# Reworking a nanobody's interface with a Bacillota LuxR family transcriptional regulator

Target sequence, possibly a single domain of the regulator: MVQKADRAKLVQQYKEIPIEAGVYQIRNTVNGKIFLNSTFNLKSINGRVITLKLGTDNNRELQKDWNELGEQAFVFEVLEVLKKSDNPFVVPKDELKKMLDSWFDKLQPYGERGYHTLK

Starting nanobody: QVQLVESGGGLVQTGGSLRLSCAASGRTISDYNVGWFRQAPGKEREFVSSISRITGLPFYANSVKGRFTISRDNAKNTVYLQMNSLKAEDTAVYYCAANNGLVLTNRRVEDYDYWGQGTQVTVSS

The predicted pose of the binder on its target:
Amino acid sequence: MVQKADRAKLVQQYKEIPIEAGVYQIRNTVNGKIFLNSTFNLKSINGRVITLKLGTDNNRELQKDWNELGEQAFVFEVLEVLKKSDNPFVVPKDELKKMLDSWFDKLQPYGERGYHTLK
Amino acid sequence: QVQLVESGGGLVQTGGSLRLSCAASGRTISDYNVGWFRQAPGKEREFVSSISRITGLPFYANSVKGRFTISRDNAKNTVYLQMNSLKAEDTAVYYCAANNGLVLTNRRVEDYDYWGQGTQVTVSS
Repeated sequence: MVQKADRAKLVQQYKEIPIEAGVYQIRNTVNGKIFLNSTFNLKSINGRVITLKLGTDNNRELQKDWNELGEQAFVFEVLEVLKKSDNPFVVPKDELKKMLDSWFDKLQPYGERGYHTLK
Repeated sequence: QVQLVESGGGLVQTGGSLRLSCAASGRTISDYNVGWFRQAPGKEREFVSSISRITGLPFYANSVKGRFTISRDNAKNTVYLQMNSLKAEDTAVYYCAANNGLVLTNRRVEDYDYWGQGTQVTVSS
């Protein structure tokens, strides 16, 4: 049972973590497959871990490997943090998309290399 | 450099609980990934739990899942390991460790740059 003081402490911890956008990967250390994604809030990776633990992740192949191999088989890594810009014409959404596209080009996480489908 | 001091170890009976503390000085603990490792006599240091600096996401070794909880108190500059339902095989020296890298799932000894001195946990029947 979480007491009022314990809840307040947890909320304070989350408020003190800066919100940063960026690109991250999930790597299956058994077969080398990569899942690649971007987010405007890197803390949202926590939500991805929760869906994988619950068995409800939208990526069927990643969820299958997670269920079979377990959490310990996977490494989560932030590949790049989106740098804040003073330029008023820079649109953060577009910059994050460019960053993600660049990482897709580098890592090619399709087929045996990853959990994404090339279309 | 960050300096880490563990405390809260001791003797406890099987089924009991202990809370370990890893107090940081010299640097702010929230700037670091923090992990707990343990070493029983004659064995290699093994991963117990970690908390990532970027997300606050905790990770656990399979042997402690459901029994141990890692948490961070930034106001006290301290990371805790709450250990419940203790077993004889949990007997070890427990170490906290830190790094400031971008990997969130730091499960290996070589992932960490800074180490505390350790605190003894002994679980008896």

The target site combined a helical patch (Leu42, Lys43, Ile45, Asn46, Val49) with a strand running from Phe74 to Val78, preceded by Glu71 and Gln72. Numbering is sequential along each chain and follows no antibody scheme.

The nanobody's CDR2 covered the helical patch through Ile54, Thr55 and Leu57. Its CDR3 lay along the strand, where Leu102 and Leu104 made backbone hydrogen bonds to target Val78 and Phe76, respectively. Framework Lys65 added a salt bridge to target Glu71. All structures and binding effects here are computed estimates that experiments would have to confirm.

## Leu57→Asp/Leu102→Ile

In this variant, predicted recognition of the target was far poorer than in the starting design, which remained the incumbent (the best so far). Binder Leu57 had rested against target Asn46 and Val49, and binder Leu102 against target Val78. No reliable pose emerged to show new contacts. Burying aspartate beside a valine would be costly, and β-branched isoleucine might have disturbed the backbone pairing, but either swap could have been responsible.

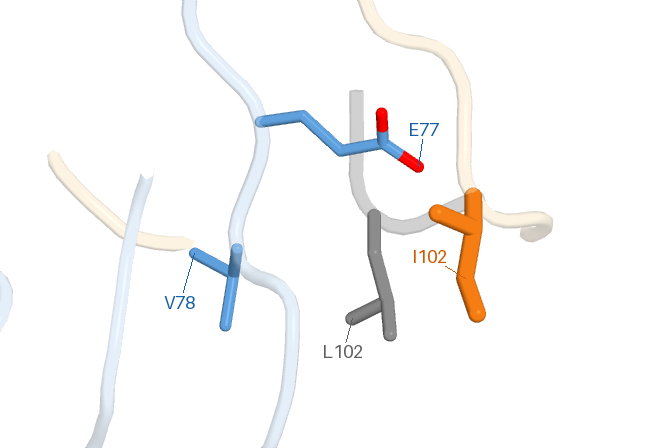
Leu102→Ile overlaid on the earlier pose, with the old side chain gray, the new one orange, and target Glu77 and Val78 blue. Throughout, dashed lines are the polar contacts of just the one model drawn; the text goes by what most predictions agree on, which may be fewer bonds.

## Thr105→Tyr/Arg107→His

This variant's modelled engagement with the target faded sharply. Binder Thr105 had touched target Val75 and Phe76 and hydrogen-bonded to the latter's backbone, while binder Arg107 had bonded to the backbone of target Glu71 and Phe74. The new complex was too uncertain to read. Tyrosine may have been too bulky so near the strand, and histidine lacks arginine's reach.

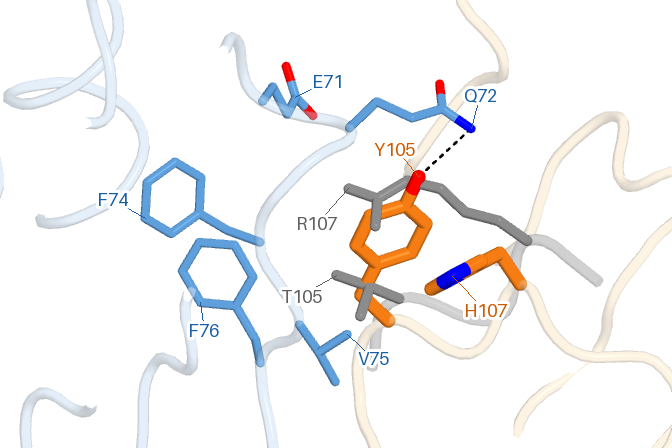
Thr105→Tyr/Arg107→His beside target Glu71, Gln72 and Phe74 through Phe76.

## Val103→His/Thr105→Ile

These swaps were predicted to leave the nanobody much less able to bind. Binder Val103 had leaned on target Glu77, and binder Thr105 had supplied a hydrogen bond to the strand. Isoleucine has no hydroxyl to offer, which is one plausible cause, although without a dependable pose the histidine could not be cleared.

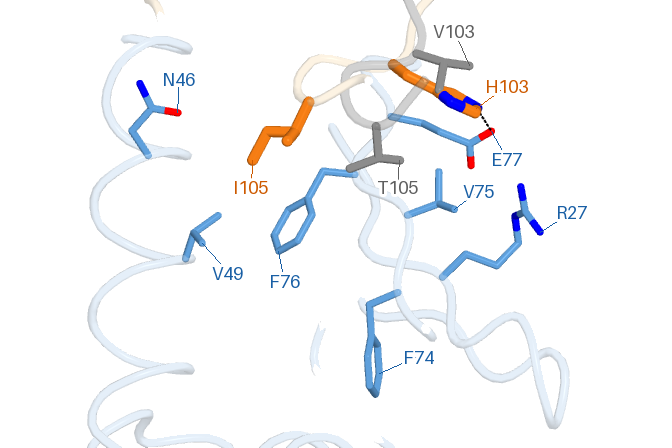
Val103→His/Thr105→Ile with nearby target residues, including Phe74 through Glu77.

## Leu57→Phe/Leu102→Lys

Computed recognition was far weaker than in the incumbent. The two binder leucines had covered target Asn46, Val49 and Val78, and their replacements could not be placed with confidence. A rigid ring may have fitted the helix poorly, or lysine may have brought an unpaired charge onto a nonpolar surface.

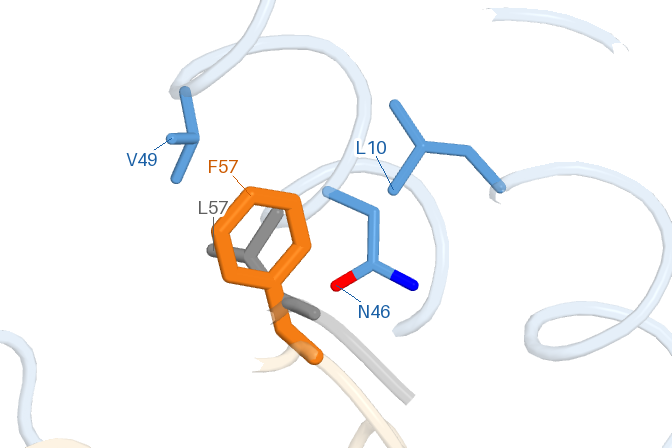
Leu57→Phe near target Leu10, Asn46 and Val49.

## Pro58→Ile/Arg108→Glu

Predicted engagement intensified, and this variant became the incumbent. Neither position held a steady target contact before or after, so the effect was presumably indirect. Binder Leu57 and Phe59, flanking the former proline, both gained contact with target Phe76. Meanwhile, binder Ile54 lost target Val78, binder Leu104 lost target Ile45, and binder Tyr60 lost its backbone hydrogen bond to target Gln72.

Removing proline may have let CDR2 settle differently, but the charge reversal could also have mattered. This trade of contacts did not by itself explain the gain.

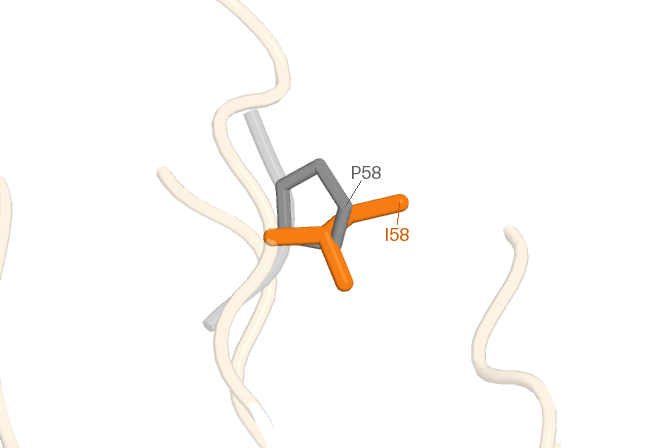
Pro58→Ile, with no target residue close enough to draw.

## Leu57→Tyr/Leu102→Asn

This pair was expected to leave the nanobody far less able to bind than the new incumbent. Binder Leu57 had by now spanned target Asn46, Val49 and Phe76, while binder Leu102 still covered target Val78. The variant had no trustworthy pose. Asparagine would give up nonpolar packing, and tyrosine would need more room. As with the earlier swaps at these positions, at least one leucine seemed important.

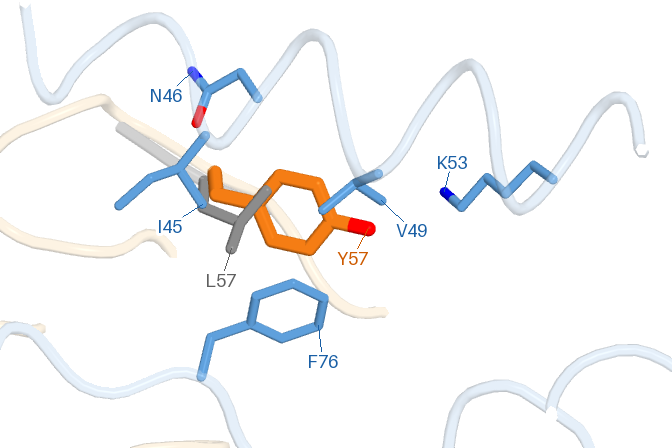
Leu57→Tyr overlaid on the earlier pose, near target Asn46, Val49 and Phe76.

## Ile54→Phe/Thr105→Leu

Here, predicted recognition fell far below the incumbent's. Binder Ile54 had sat against target Leu42, where a phenyl ring might not have fitted. Leucine at binder position 105 added bulk and removed the hydroxyl beside the backbone of target Phe76. Both explanations remained inferences, since no convincing complex formed in the model.

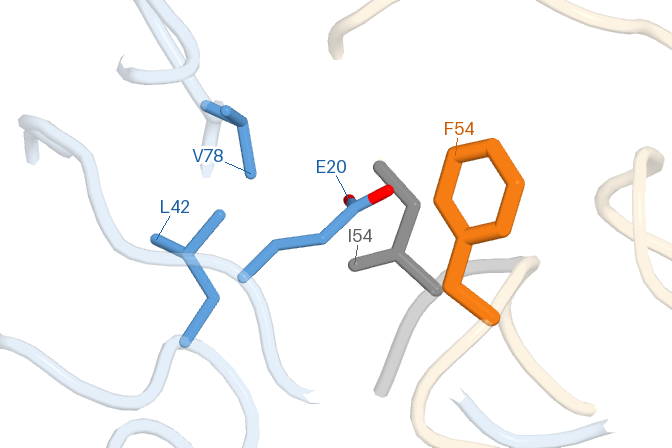
Ile54→Phe overlaid on the earlier pose, beside target Glu20, Leu42 and Val78.

## Thr55→Asn/Thr105→Trp

The variant's computed engagement dropped steeply. Binder Thr55 had nestled against target Leu42 and Lys43 while hydrogen-bonding to target Asn46. Asparagine can also form hydrogen bonds, but with a different geometry and without threonine's methyl group. Tryptophan may have crowded the target strand, though the new contacts could not be resolved.

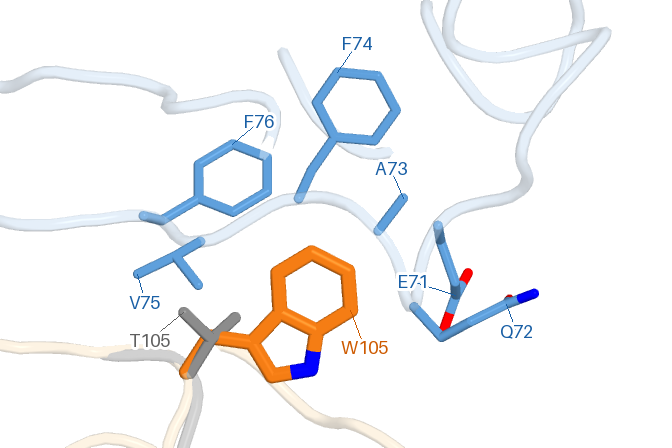
Thr105→Trp overlaid on the earlier pose, along target Glu71 through Phe76.

## Phe59→Val/Thr105→Ser

These swaps were predicted to leave the nanobody better able to bind, and both were carried forward. Binder Phe59 had pressed on target Phe76, whereas valine only grazed target Glu71. Binder Ser105 kept the hydrogen bond to the backbone of target Phe76 while shedding threonine's packing. Elsewhere, binder Ile54 and Leu104 regained target Val78 and Ile45, respectively, and binder Leu57 lost target Phe76.

Smaller side chains may have let the loops seat more comfortably. Serine was also the only replacement at 105 that kept a hydroxyl close to the main chain, although its contribution was not separated from the valine's.

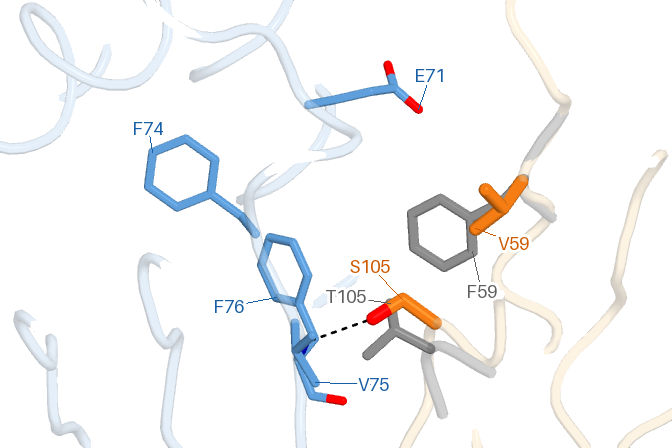
Phe59→Val/Thr105→Ser, with the old binder overlaid on the new pose, beside target Glu71 and Phe74 through Phe76.

## Asn100→Tyr/Val103→Tyr

In this variant, modelled recognition was much poorer than in the incumbent. Binder Asn100 had made no lasting target contact, and binder Val103 had lain against target Glu77, between the two residues that paired with the strand. Two large rings might have distorted CDR3, but there was no reliable pose to check this against.

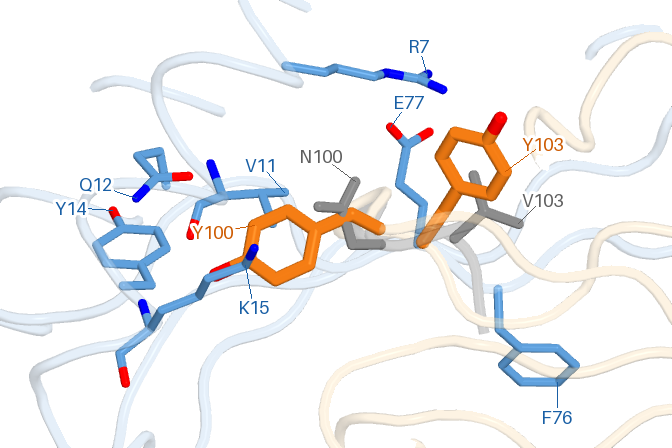
Asn100→Tyr/Val103→Tyr overlaid on the earlier pose, with target residues including Lys15, Phe76 and Glu77.

## Asn100→Met/Leu104→Val

Predicted engagement strengthened, making this variant the incumbent. Binder Val104 kept leucine's contacts with target Ile45 and Phe76, including the backbone pairing with the latter, but no longer reached target Val78. Binder Met100, like the asparagine before it, had no steady partner on the target, while binder Thr55 gained contact with target Ile45.

Valine favors an extended backbone and may have suited the strand pairing. Methionine could equally have helped by shaping the loop.

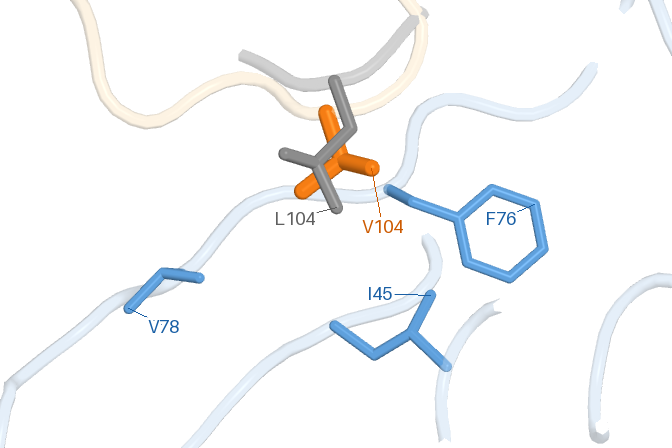
Leu104→Val with target Ile45, Phe76 and Val78.

## Val59→Phe/Asn106→Ser

This pair was computed to leave the nanobody much less able to bind. Binder Val59 had only brushed target Glu71, and binder Asn106 had no persistent contact, so the old contacts explained little and the new ones were uncertain. The restored ring may have undone the earlier reseating, or serine may have altered the shape of CDR3.

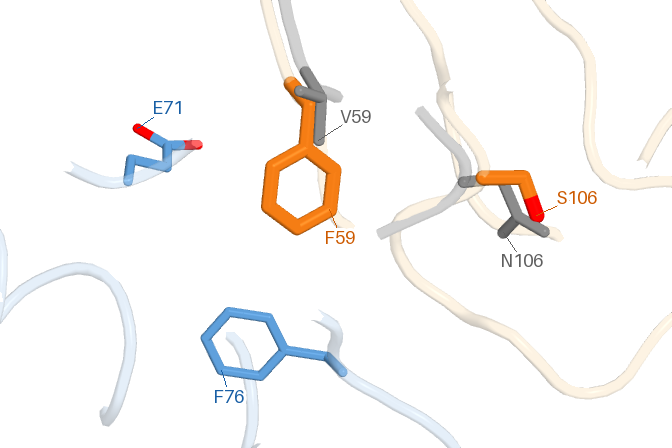
Val59→Phe/Asn106→Ser with target Glu71 and Phe76.

## Thr55→Val/Val59→Phe

Predicted recognition was far worse than the incumbent's. Binder Thr55 had touched target Lys43 and Ile45 and hydrogen-bonded to target Asn46. Valine has nearly the same shape but cannot make a side-chain hydrogen bond. That loss was a reasonable suspect, but the accompanying phenylalanine and the lack of a credible pose left the cause open.

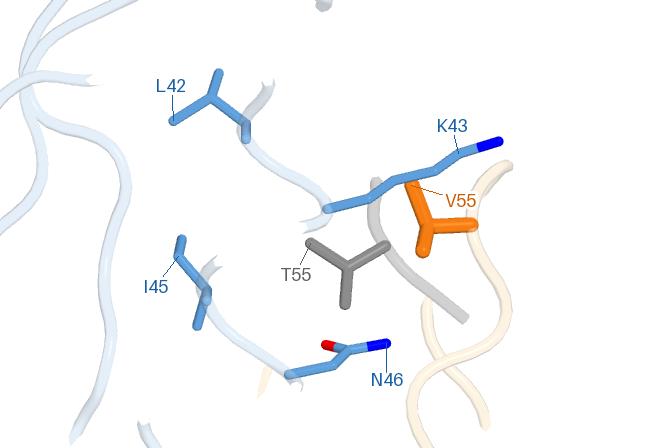
Thr55→Val overlaid on the earlier pose, among target Leu42, Lys43, Ile45 and Asn46.

## Val59→Phe/Arg107→Pro

This variant's expected engagement weakened greatly, and its placement was unreliable. Binder Arg107 had bonded to the backbone of target Glu71 and Phe74, formed a salt bridge with that glutamate, and rested on target Gln72. Proline offers neither the charge nor the hydrogen-bond donors, and it constrains the loop. Any such cost came alongside that of enlarging binder Val59 near target Glu71.

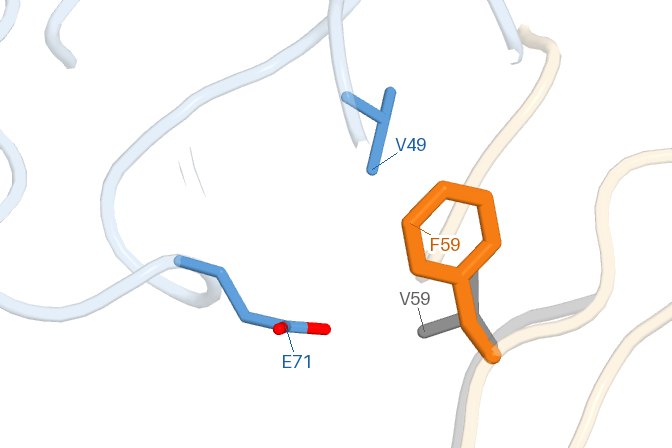
Val59→Phe overlaid on the earlier pose, near target Val49 and Glu71.

## Val59→Phe/Val104→Leu

These two reversions were predicted to leave the nanobody far less able to bind, so the incumbent stood. Binder Phe59 lay against target Glu71 and Phe76, and binder Leu104 kept its backbone pairing but traded target Ile45 for Val78. Binder Leu57 regained target Phe76, while binder Ile54 lost target Val78. Binder Thr55 exchanged target Ile45 for Leu42 and lost a hydrogen bond to target Asn46.

The larger side chains apparently gained contacts at the expense of CDR2's fit on the helix. Every variant restoring Phe59 fared badly in the predictions, which cast suspicion on it, although it never came alone and earlier incumbents had tolerated it.

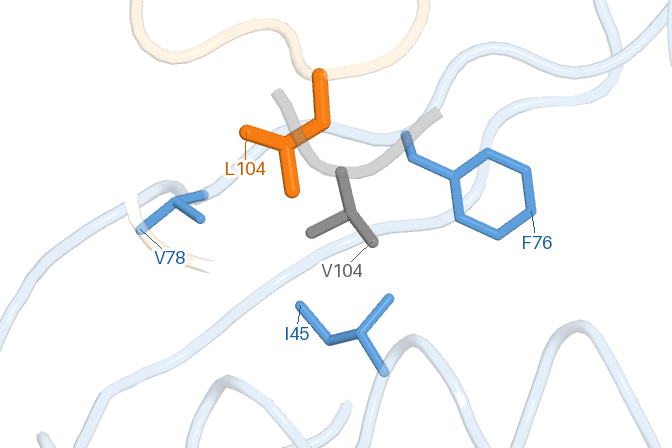
Val104→Leu beside target Ile45, Phe76 and Val78.

## The resulting nanobody

Best design overall: QVQLVESGGGLVQTGGSLRLSCAASGRTISDYNVGWFRQAPGKEREFVSSISRITGLIVYANSVKGRFTISRDNAKNTVYLQMNSLKAEDTAVYYCAANMGLVVSNREVEDYDYWGQGTQVTVSS

It carried Pro58→Ile/Phe59→Val/Asn100→Met/Leu104→Val/Thr105→Ser/Arg108→Glu. Its predicted binding was far better than the starting design's, and its interface was modelled with confidence.

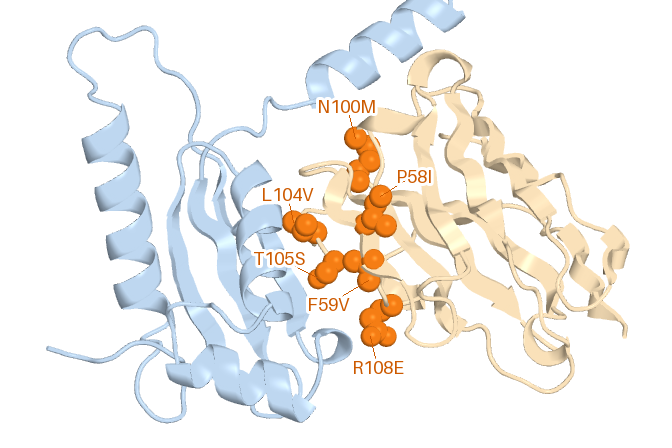
The whole final complex, with the target pale blue, the binder pale orange, and side chains that differ from the start as orange spheres.

## What this target wants from a binder

The predictions favored a CDR3 paired with the target strand through aliphatic residues: binder Leu102 on target Val78, Val103 on target Glu77, and Val104 on target Ile45 and Phe76. They also favored a small hydroxyl side chain at binder position 105 for the strand backbone, and retained binder Arg107 and Lys65 as positive partners for target Glu71. In CDR2, the best model kept nonpolar Ile54 and Leu57 around Thr55, which hydrogen-bonded to target Asn46, with a compact valine at 59. Binder Ile58, Met100 and Glu108 accompanied gains without steady target contacts.

The changes to avoid, on these predictions, were aromatic bulk at binder positions 54, 57, 59, 103 and 105, charged or polar replacements for Leu57 and Leu102, and loss of the hydrogen-bonding groups at 55, 105 and 107. Because every swap came paired with another, each single-position preference remains an inference.